A tryptophan in a surface loop marks the binding site on the target, a hydrogenase maturation protease from the Terrabacteria group. Hydrophobic side chains and scattered charges surround it. The binder is a helical miniprotein of 94 residues. All structures and binding effects here are computed predictions, not experimental findings.

Target sequence: MATADKKILVLGVGNILLKDEGVGVHSLKELESYNLPSNVRLHDGWVAGIDLLEVIQEADKLIVIDAVDAQAEPGAIFRFAPHQVETMVKGHKTSLHQIDLFETLKIAKFLDKCPETVIIGIQPKLIDWGLELTPEIRAVLPRVAEIVCQEIEMS

Starting binder: DKKEKLRNFLSEQLDNPDFELSDEDQEEFFSAMFSAFPEEERKEAVEVLKKYKERYLEALKKLKFSSEKIKKFFKKLAEFYEKAIEFFEEELSQ

Modelled complex:
Amino acid sequence: MATADKKILVLGVGNILLKDEGVGVHSLKELESYNLPSNVRLHDGWVAGIDLLEVIQEADKLIVIDAVDAQAEPGAIFRFAPHQVETMVKGHKTSLHQIDLFETLKIAKFLDKCPETVIIGIQPKLIDWGLELTPEIRAVLPRVAEIVCQEIEMS
Amino acid sequence: DKKEKLRNFLSEQLDNPDFELSDEDQEEFFSAMFSAFPEEERKEAVEVLKKYKERYLEALKKLKFSSEKIKKFFKKLAEFYEKAIEFFEEELSQ
Repeated sequence: MATADKKILVLGVGNILLKDEGVGVHSLKELESYNLPSNVRLHDGWVAGIDLLEVIQEADKLIVIDAVDAQAEPGAIFRFAPHQVETMVKGHKTSLHQIDLFETLKIAKFLDKCPETVIIGIQPKLIDWGLELTPEIRAVLPRVAEIVCQEIEMS
Repeated sequence: DKKEKLRNFLSEQLDNPDFELSDEDQEEFFSAMFSAFPEEERKEAVEVLKKYKERYLEALKKLKFSSEKIKKFFKKLAEFYEKAIEFFEEELSQ
């Protein structure tokens, strides 16, 4: 009997037209094969973060899956707080969806409706026109899904 | 490089929504973009472009609290995707 369960939103973001930049969205497909608890929603956040404000406000916890250039080996997986990614983004040319996501989180915080947020970042190998992940990044999707499931289990 | 120019164009739209590329630069970018997709992916890429355009247009309807800068940015992105769709569909019709 489930009462007062946290509402958990798993948000995959990125541009699937740009190979590994779409890894967050592709990770959602991997997660669909898992038996996730009923309090978990998977959402394709695509490339427009500000459009997500309503969905984000409904959640108690937000898990974002995104390509993040942490200057690591391709396929490396990191667990970040939003400020850690924001700091890295300000030092580089940024992808548009990351800028929009942080602006959306700022608005949610201003409205006192910002959920607890963690970012699961994957180091991309190649950002270039194409619909398929590189083989290296595709190979880590099961591990990404495991880490997300572990995050869901942690309250 | 054409890929870097496109990335810079999209990135700069948020900082300066009045920035515009010439028609020649846009066509050059769409041609490079089209050619960069493997031939077997191009029809699916059109469907993704249409999906993204539609999502930006729907987002514009929801931007009640956003500044004119953000609205102009989303309008420009929707226009960018519309032009890309037109380019791809013309190339695929040949």

Initially, the binder's first two helices and the following loop meet target Trp129. Helix 3 runs from target Leu131 past Leu17 and Trp46 to Asp51, and helix 4 reaches target Ile50 and Leu96. Each mutant is compared with the working design, the best binder so far.

The binder bearing asparagine 8 to serine, glutamate 41 to phenylalanine and phenylalanine 74 to glutamine is predicted to stick less well. In helix 3, position 41 loses its hydrogen bond to the backbone of target Leu131, while in helix 4, Gln74 gives up a hydrophobic contact with target Ile50. Either loss could contribute.

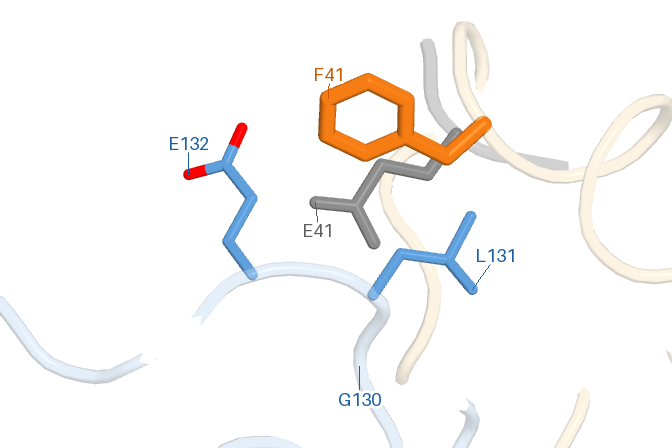
Glutamate 41 to phenylalanine beside target Leu131 and Glu132, with the old side chain gray, the new one orange and target residues blue. Only one of the repeated predictions is pictured each time, with dashes for its possible hydrogen bonds; a bond that most other predictions lack is treated as absent in the text.

With arginine 7 to glutamine, methionine 33 to glutamine and glutamate 41 to threonine in place, predicted binding is far weaker. Binder Gln33 still meets target Trp129, but Gln7 loses the hydrogen bond to target Ile127, and Thr41 only grazes target Leu131. The shorter side chains probably cannot reach this loop's backbone.

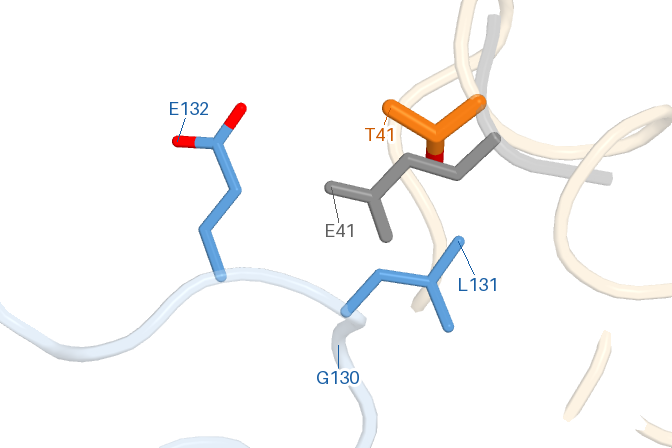
Glutamate 41 to threonine near target Leu131 and Glu132.

The predicted effect of leucine 6 to tyrosine and asparagine 8 to glutamate, both in helix 1, is neutral. Binder Tyr6 touches target Trp129 as leucine does, and position 8 loses only a marginal contact with target Lys93.

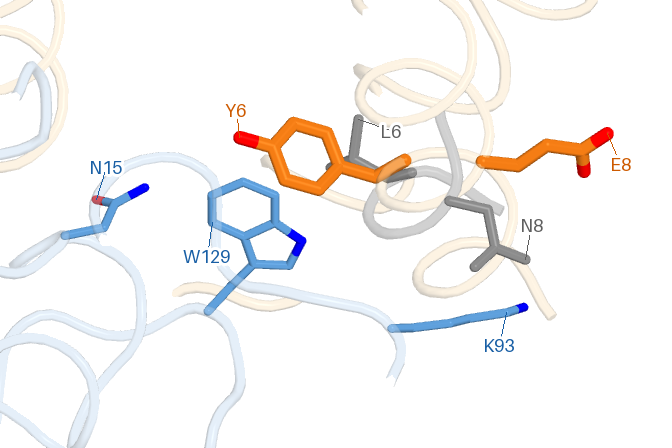
Leucine 6 to tyrosine and asparagine 8 to glutamate, with target Lys93 and Trp129.

The mutant carrying leucine 14 to arginine and phenylalanine 74 to tyrosine is predicted to bind better and becomes the working design. Binder Arg14 keeps target Ile99, adds Leu96 and forms a salt bridge with Asp100. Binder Tyr74 keeps target Ile50 and hydrogen-bonds to the same aspartate. Both seem suited to a greasy patch with an acidic edge.

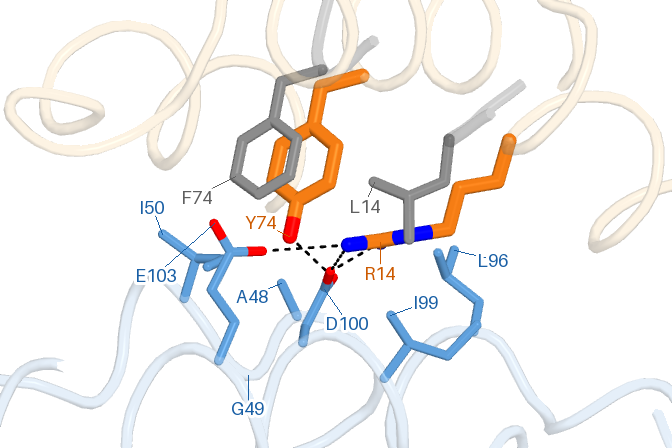
Leucine 14 to arginine and phenylalanine 74 to tyrosine, with target Ile50, Leu96, Ile99 and Asp100.

With phenylalanine 37 to histidine, glutamate 41 to asparagine and arginine 55 to valine, modelled binding falls sharply. In the binder loop, the more polar His37 loses target Leu17 and Trp129, plausibly uncovering hydrophobic surface. Binder Asn41 loses the bond to target Leu131, and Val55 the salt bridge with target Asp44.

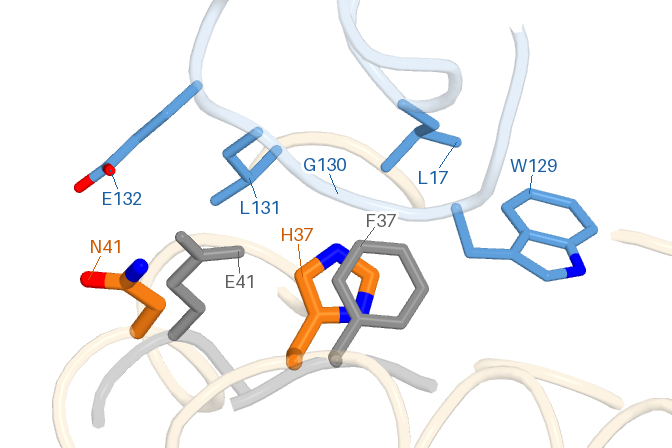
Phenylalanine 37 to histidine and glutamate 41 to asparagine, with target Leu17, Trp129 and Leu131.

The computed effect of arginine 55 to serine and alanine 59 to valine is neutral. These helix 3 positions still touch target Trp46 and Asp51, respectively. The salt bridge to target Asp44 disappears, perhaps offset by one between binder Lys62 and target Asp51.

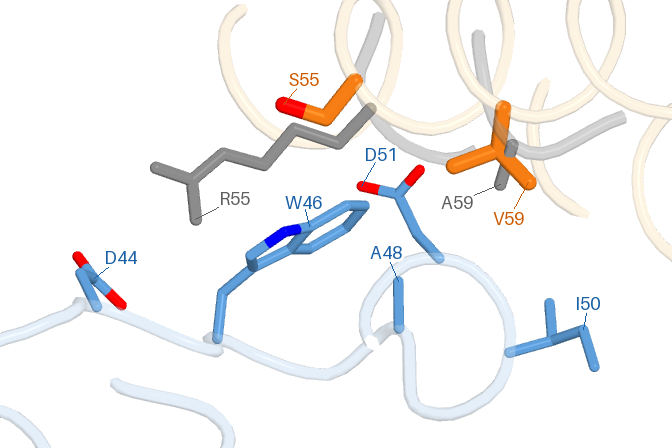
Arginine 55 to serine and alanine 59 to valine, with target Asp44, Trp46 and Asp51.

The binder bearing phenylalanine 37 to asparagine, arginine 55 to phenylalanine and tyrosine 74 to histidine is predicted to stick far less well. It cannot be placed reliably, so its contacts are unknown. Removing the ring that spans target Leu17 and Trp129 is one possible cause.

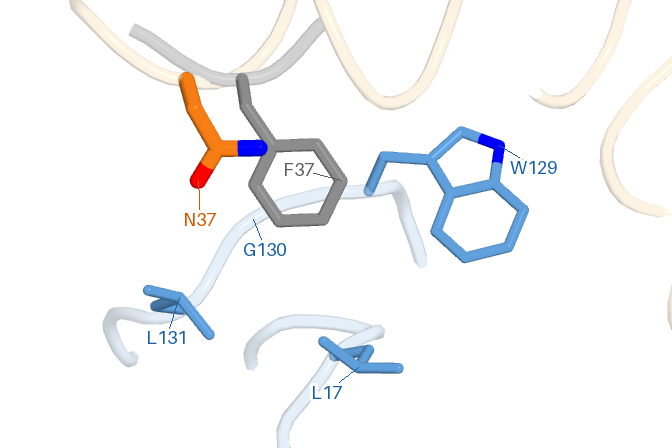
Phenylalanine 37 to asparagine, with target Leu17, Trp129 and Leu131.

With alanine 36 to histidine, alanine 45 to asparagine and lysine 51 to tyrosine, predicted binding is far worse. The two alanines sit by target Trp129 and Leu17, respectively, where larger groups might crowd, but the pose is too uncertain to tell.

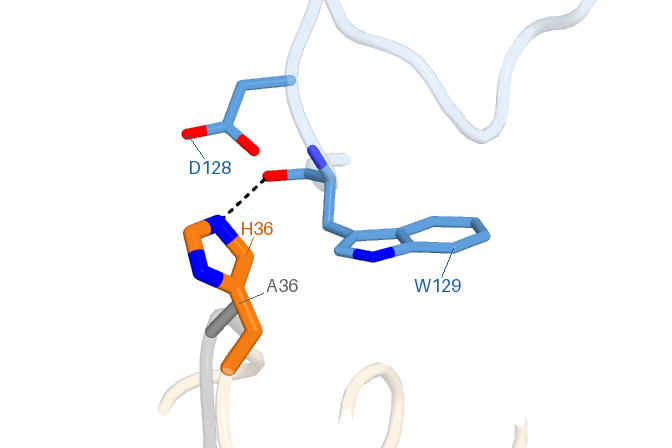
Alanine 36 to histidine near target Asp128 and Trp129.

The modelled effect of methionine 33 to valine and alanine 36 to asparagine, in helix 2, is neutral. Binder Val33 still contacts target Trp129, and binder Phe29 joins it, possibly compensating as Asn36 draws away.

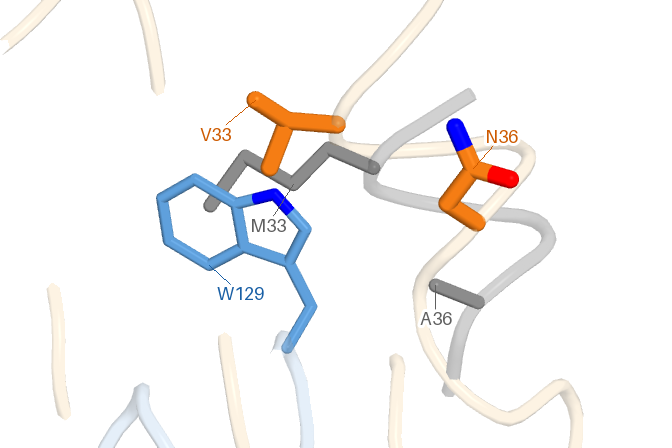
Methionine 33 to valine and alanine 36 to asparagine beside target Trp129.

The mutant carrying aspartate 15 to threonine, alanine 32 to tyrosine and leucine 57 to glutamate is predicted to bind better and becomes the working design. None of the original side chains has a stable target contact. Now binder Thr15 meets target Lys93 and Thr94, and Tyr32 lies against target Trp129 while hydrogen-bonding to Asp128. Binder Glu57 stays clear. Binder Leu10 also settles against target Leu18, Asp128 and Trp129, while Arg14 leaves target Asp100. The gain probably reflects wider coverage of these loops.

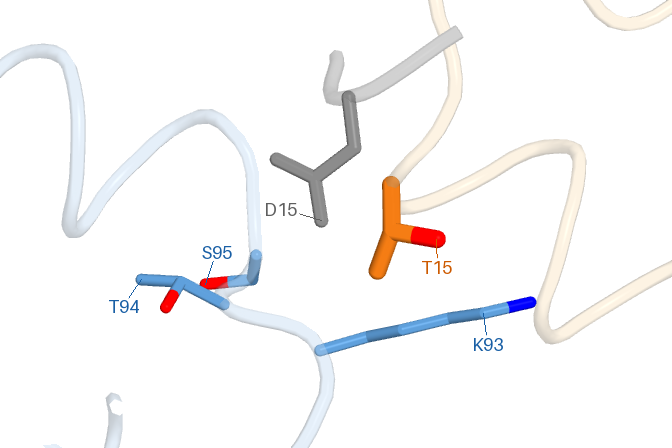
Aspartate 15 to threonine near target Lys93 and Thr94, with the old binder superposed on the new pose.

With leucine 10 to histidine and tyrosine 81 to phenylalanine, predicted binding weakens. In helix 1, His10 loses leucine's contacts, suggesting a poor match to that largely hydrophobic spot. In helix 4, Phe81 lacks the hydroxyl that bonds to target Asn15.

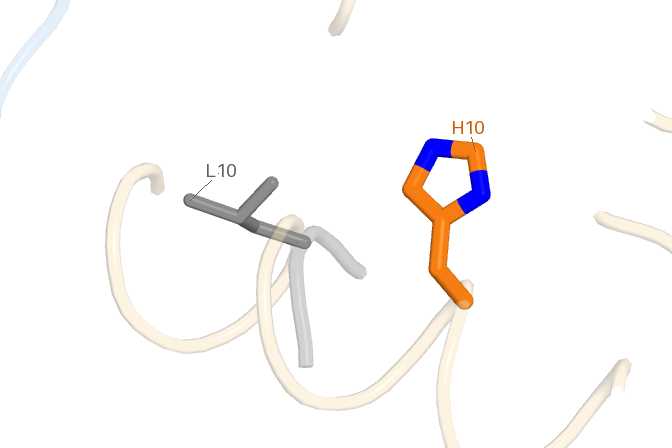
Leucine 10 to histidine, with the old binder superposed on the new pose and no target residue near enough to draw.

The computed effect of glutamate 12 to glutamine and phenylalanine 37 to arginine is strongly negative. Binder Gln12 cannot keep the salt bridge with target Lys93. Binder Arg37 touches target Trp129 but abandons Leu17 and Leu131, and its charge near target Lys19 is probably repulsive.

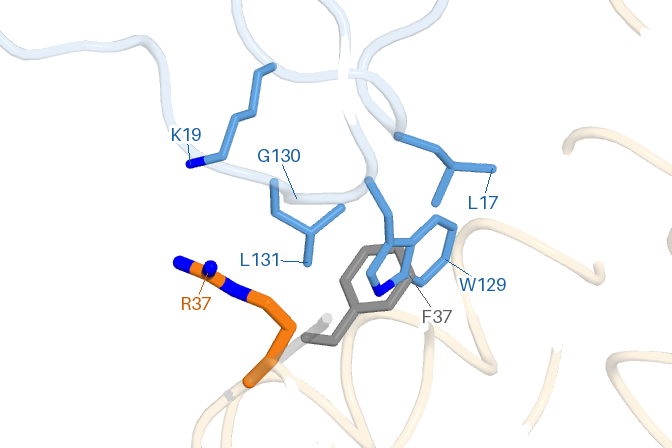
Phenylalanine 37 to arginine, with target Leu17, Lys19, Trp129 and Leu131.

The binder bearing valine 48 to isoleucine, tyrosine 56 to phenylalanine and phenylalanine 73 to alanine is predicted to stick about as well as the working design. Binder Ile48 keeps target Ile16 and Leu17 and adds Leu131, Phe56 keeps target Trp46 and Val47, and even Ala73 reaches target Leu96. Hydrophobic coverage appears largely preserved.

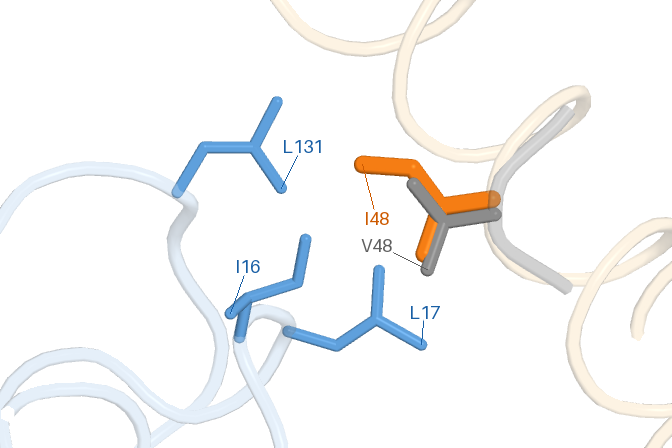
Valine 48 to isoleucine, with target Ile16, Leu17 and Leu131.

With glutamate 12 to leucine and alanine 45 to threonine, modelled binding is weaker. Binder Thr45, like alanine, only brushes target Leu17 and Leu131. The likelier costs are the lost salt bridge from position 12 to target Lys93 and binder Leu10 slipping off its patch.

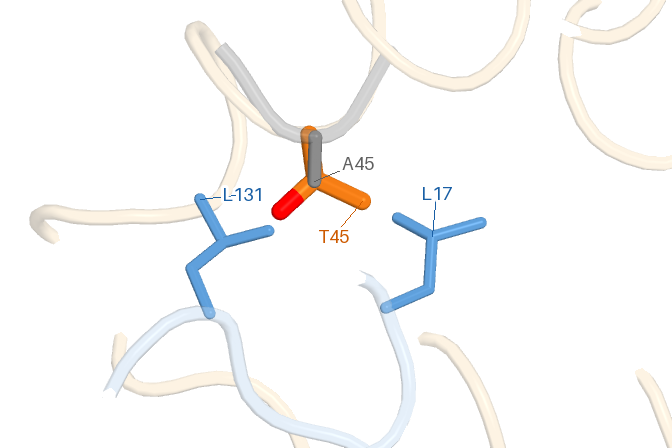
Alanine 45 to threonine near target Leu17 and Leu131.

The predicted effect of leucine 10 to serine, valine 48 to phenylalanine and phenylalanine 73 to leucine is negative. Positions 48 and 73 keep their partners. Binder Ser10 hydrogen-bonds to target Trp129 but loses Leu18 and Asp128, suggesting that a polar bond does not replace leucine's hydrophobic bulk.

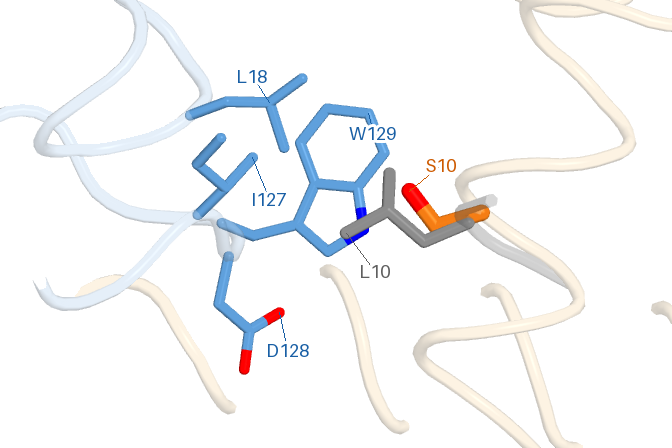
Leucine 10 to serine, with target Leu18, Asp128 and Trp129.

The mutant carrying serine 11 to proline, leucine 49 to tyrosine and serine 67 to phenylalanine is predicted to bind far worse. Binder Tyr49 keeps target Leu17, while loop residue 67 trades a backbone hydrogen bond to target Glu103 for contact with Ile50. Binder Pro11 reaches target Trp129 but may distort helix 1, where Glu12 loses target Lys93.

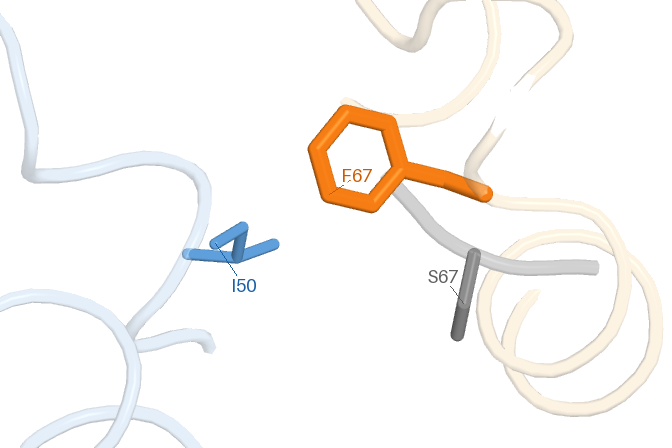
Serine 67 to phenylalanine near target Ile50, with the old binder superposed on the new pose.

With arginine 55 to tyrosine, leucine 63 to tyrosine and leucine 77 to tyrosine, predicted binding improves, and this mutant becomes the working design. Binder Tyr55 keeps target Trp46, adds Ala48 and Asp51, and hydrogen-bonds to the Gly49 backbone. Binder Tyr63 keeps target Ile50 and bonds to Asp51, while Tyr77 retains target Leu96. Rings tipped with hydroxyls seem to suit this mixed surface, though no single mutation can be credited.

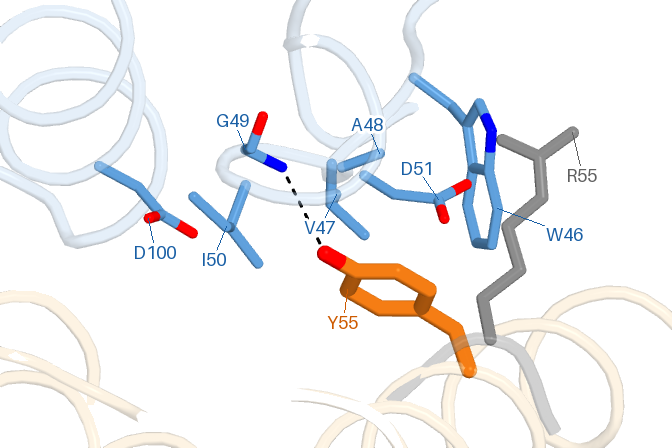
Arginine 55 to tyrosine, with target Trp46, Ala48, Gly49 and Asp51.

This design is the best overall, with a confidently modelled interface and far better predicted binding than the start. It carries Arg14, Thr15, Tyr32, Tyr55, Glu57, Tyr63, Tyr74 and Tyr77.

Final binder: DKKEKLRNFLSEQRTNPDFELSDEDQEEFFSYMFSAFPEEERKEAVEVLKKYKEYYEEALKKYKFSSEKIKKFYKKYAEFYEKAIEFFEEELSQ

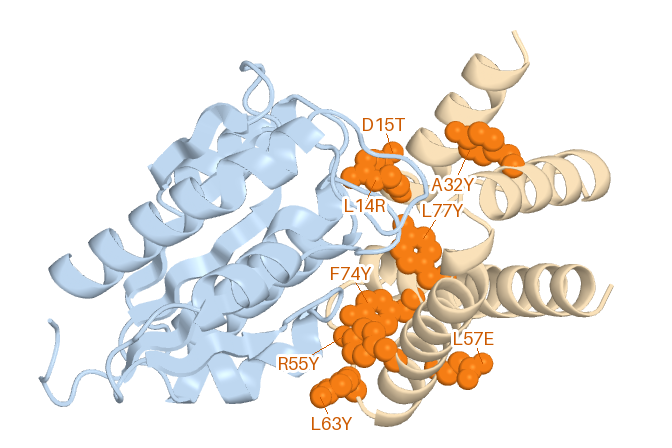
The final complex, with the target pale blue, the binder pale orange and mutated side chains as orange spheres.

The predictions favor a hydrophobic center: binder Phe37 across target Leu17, Trp129 and Leu131, and binder Leu10 between target Leu18 and Trp129. Around it, they favor side chains that combine nonpolar contact with a polar bond, namely tyrosines at binder positions 32, 55, 63 and 74, facing target Asp128, Gly49, Asp51 and Asp100, respectively. Binder Arg14, finally paired with target Glu21, fits the same pattern. Positions 6, 33, 48, 56 and 73 accept some variation. The predictions disfavor polar replacements at binder positions 10 and 37, loss of Glu12 or Glu41, and possibly proline within helix 1, although each of these is seen only alongside other mutations.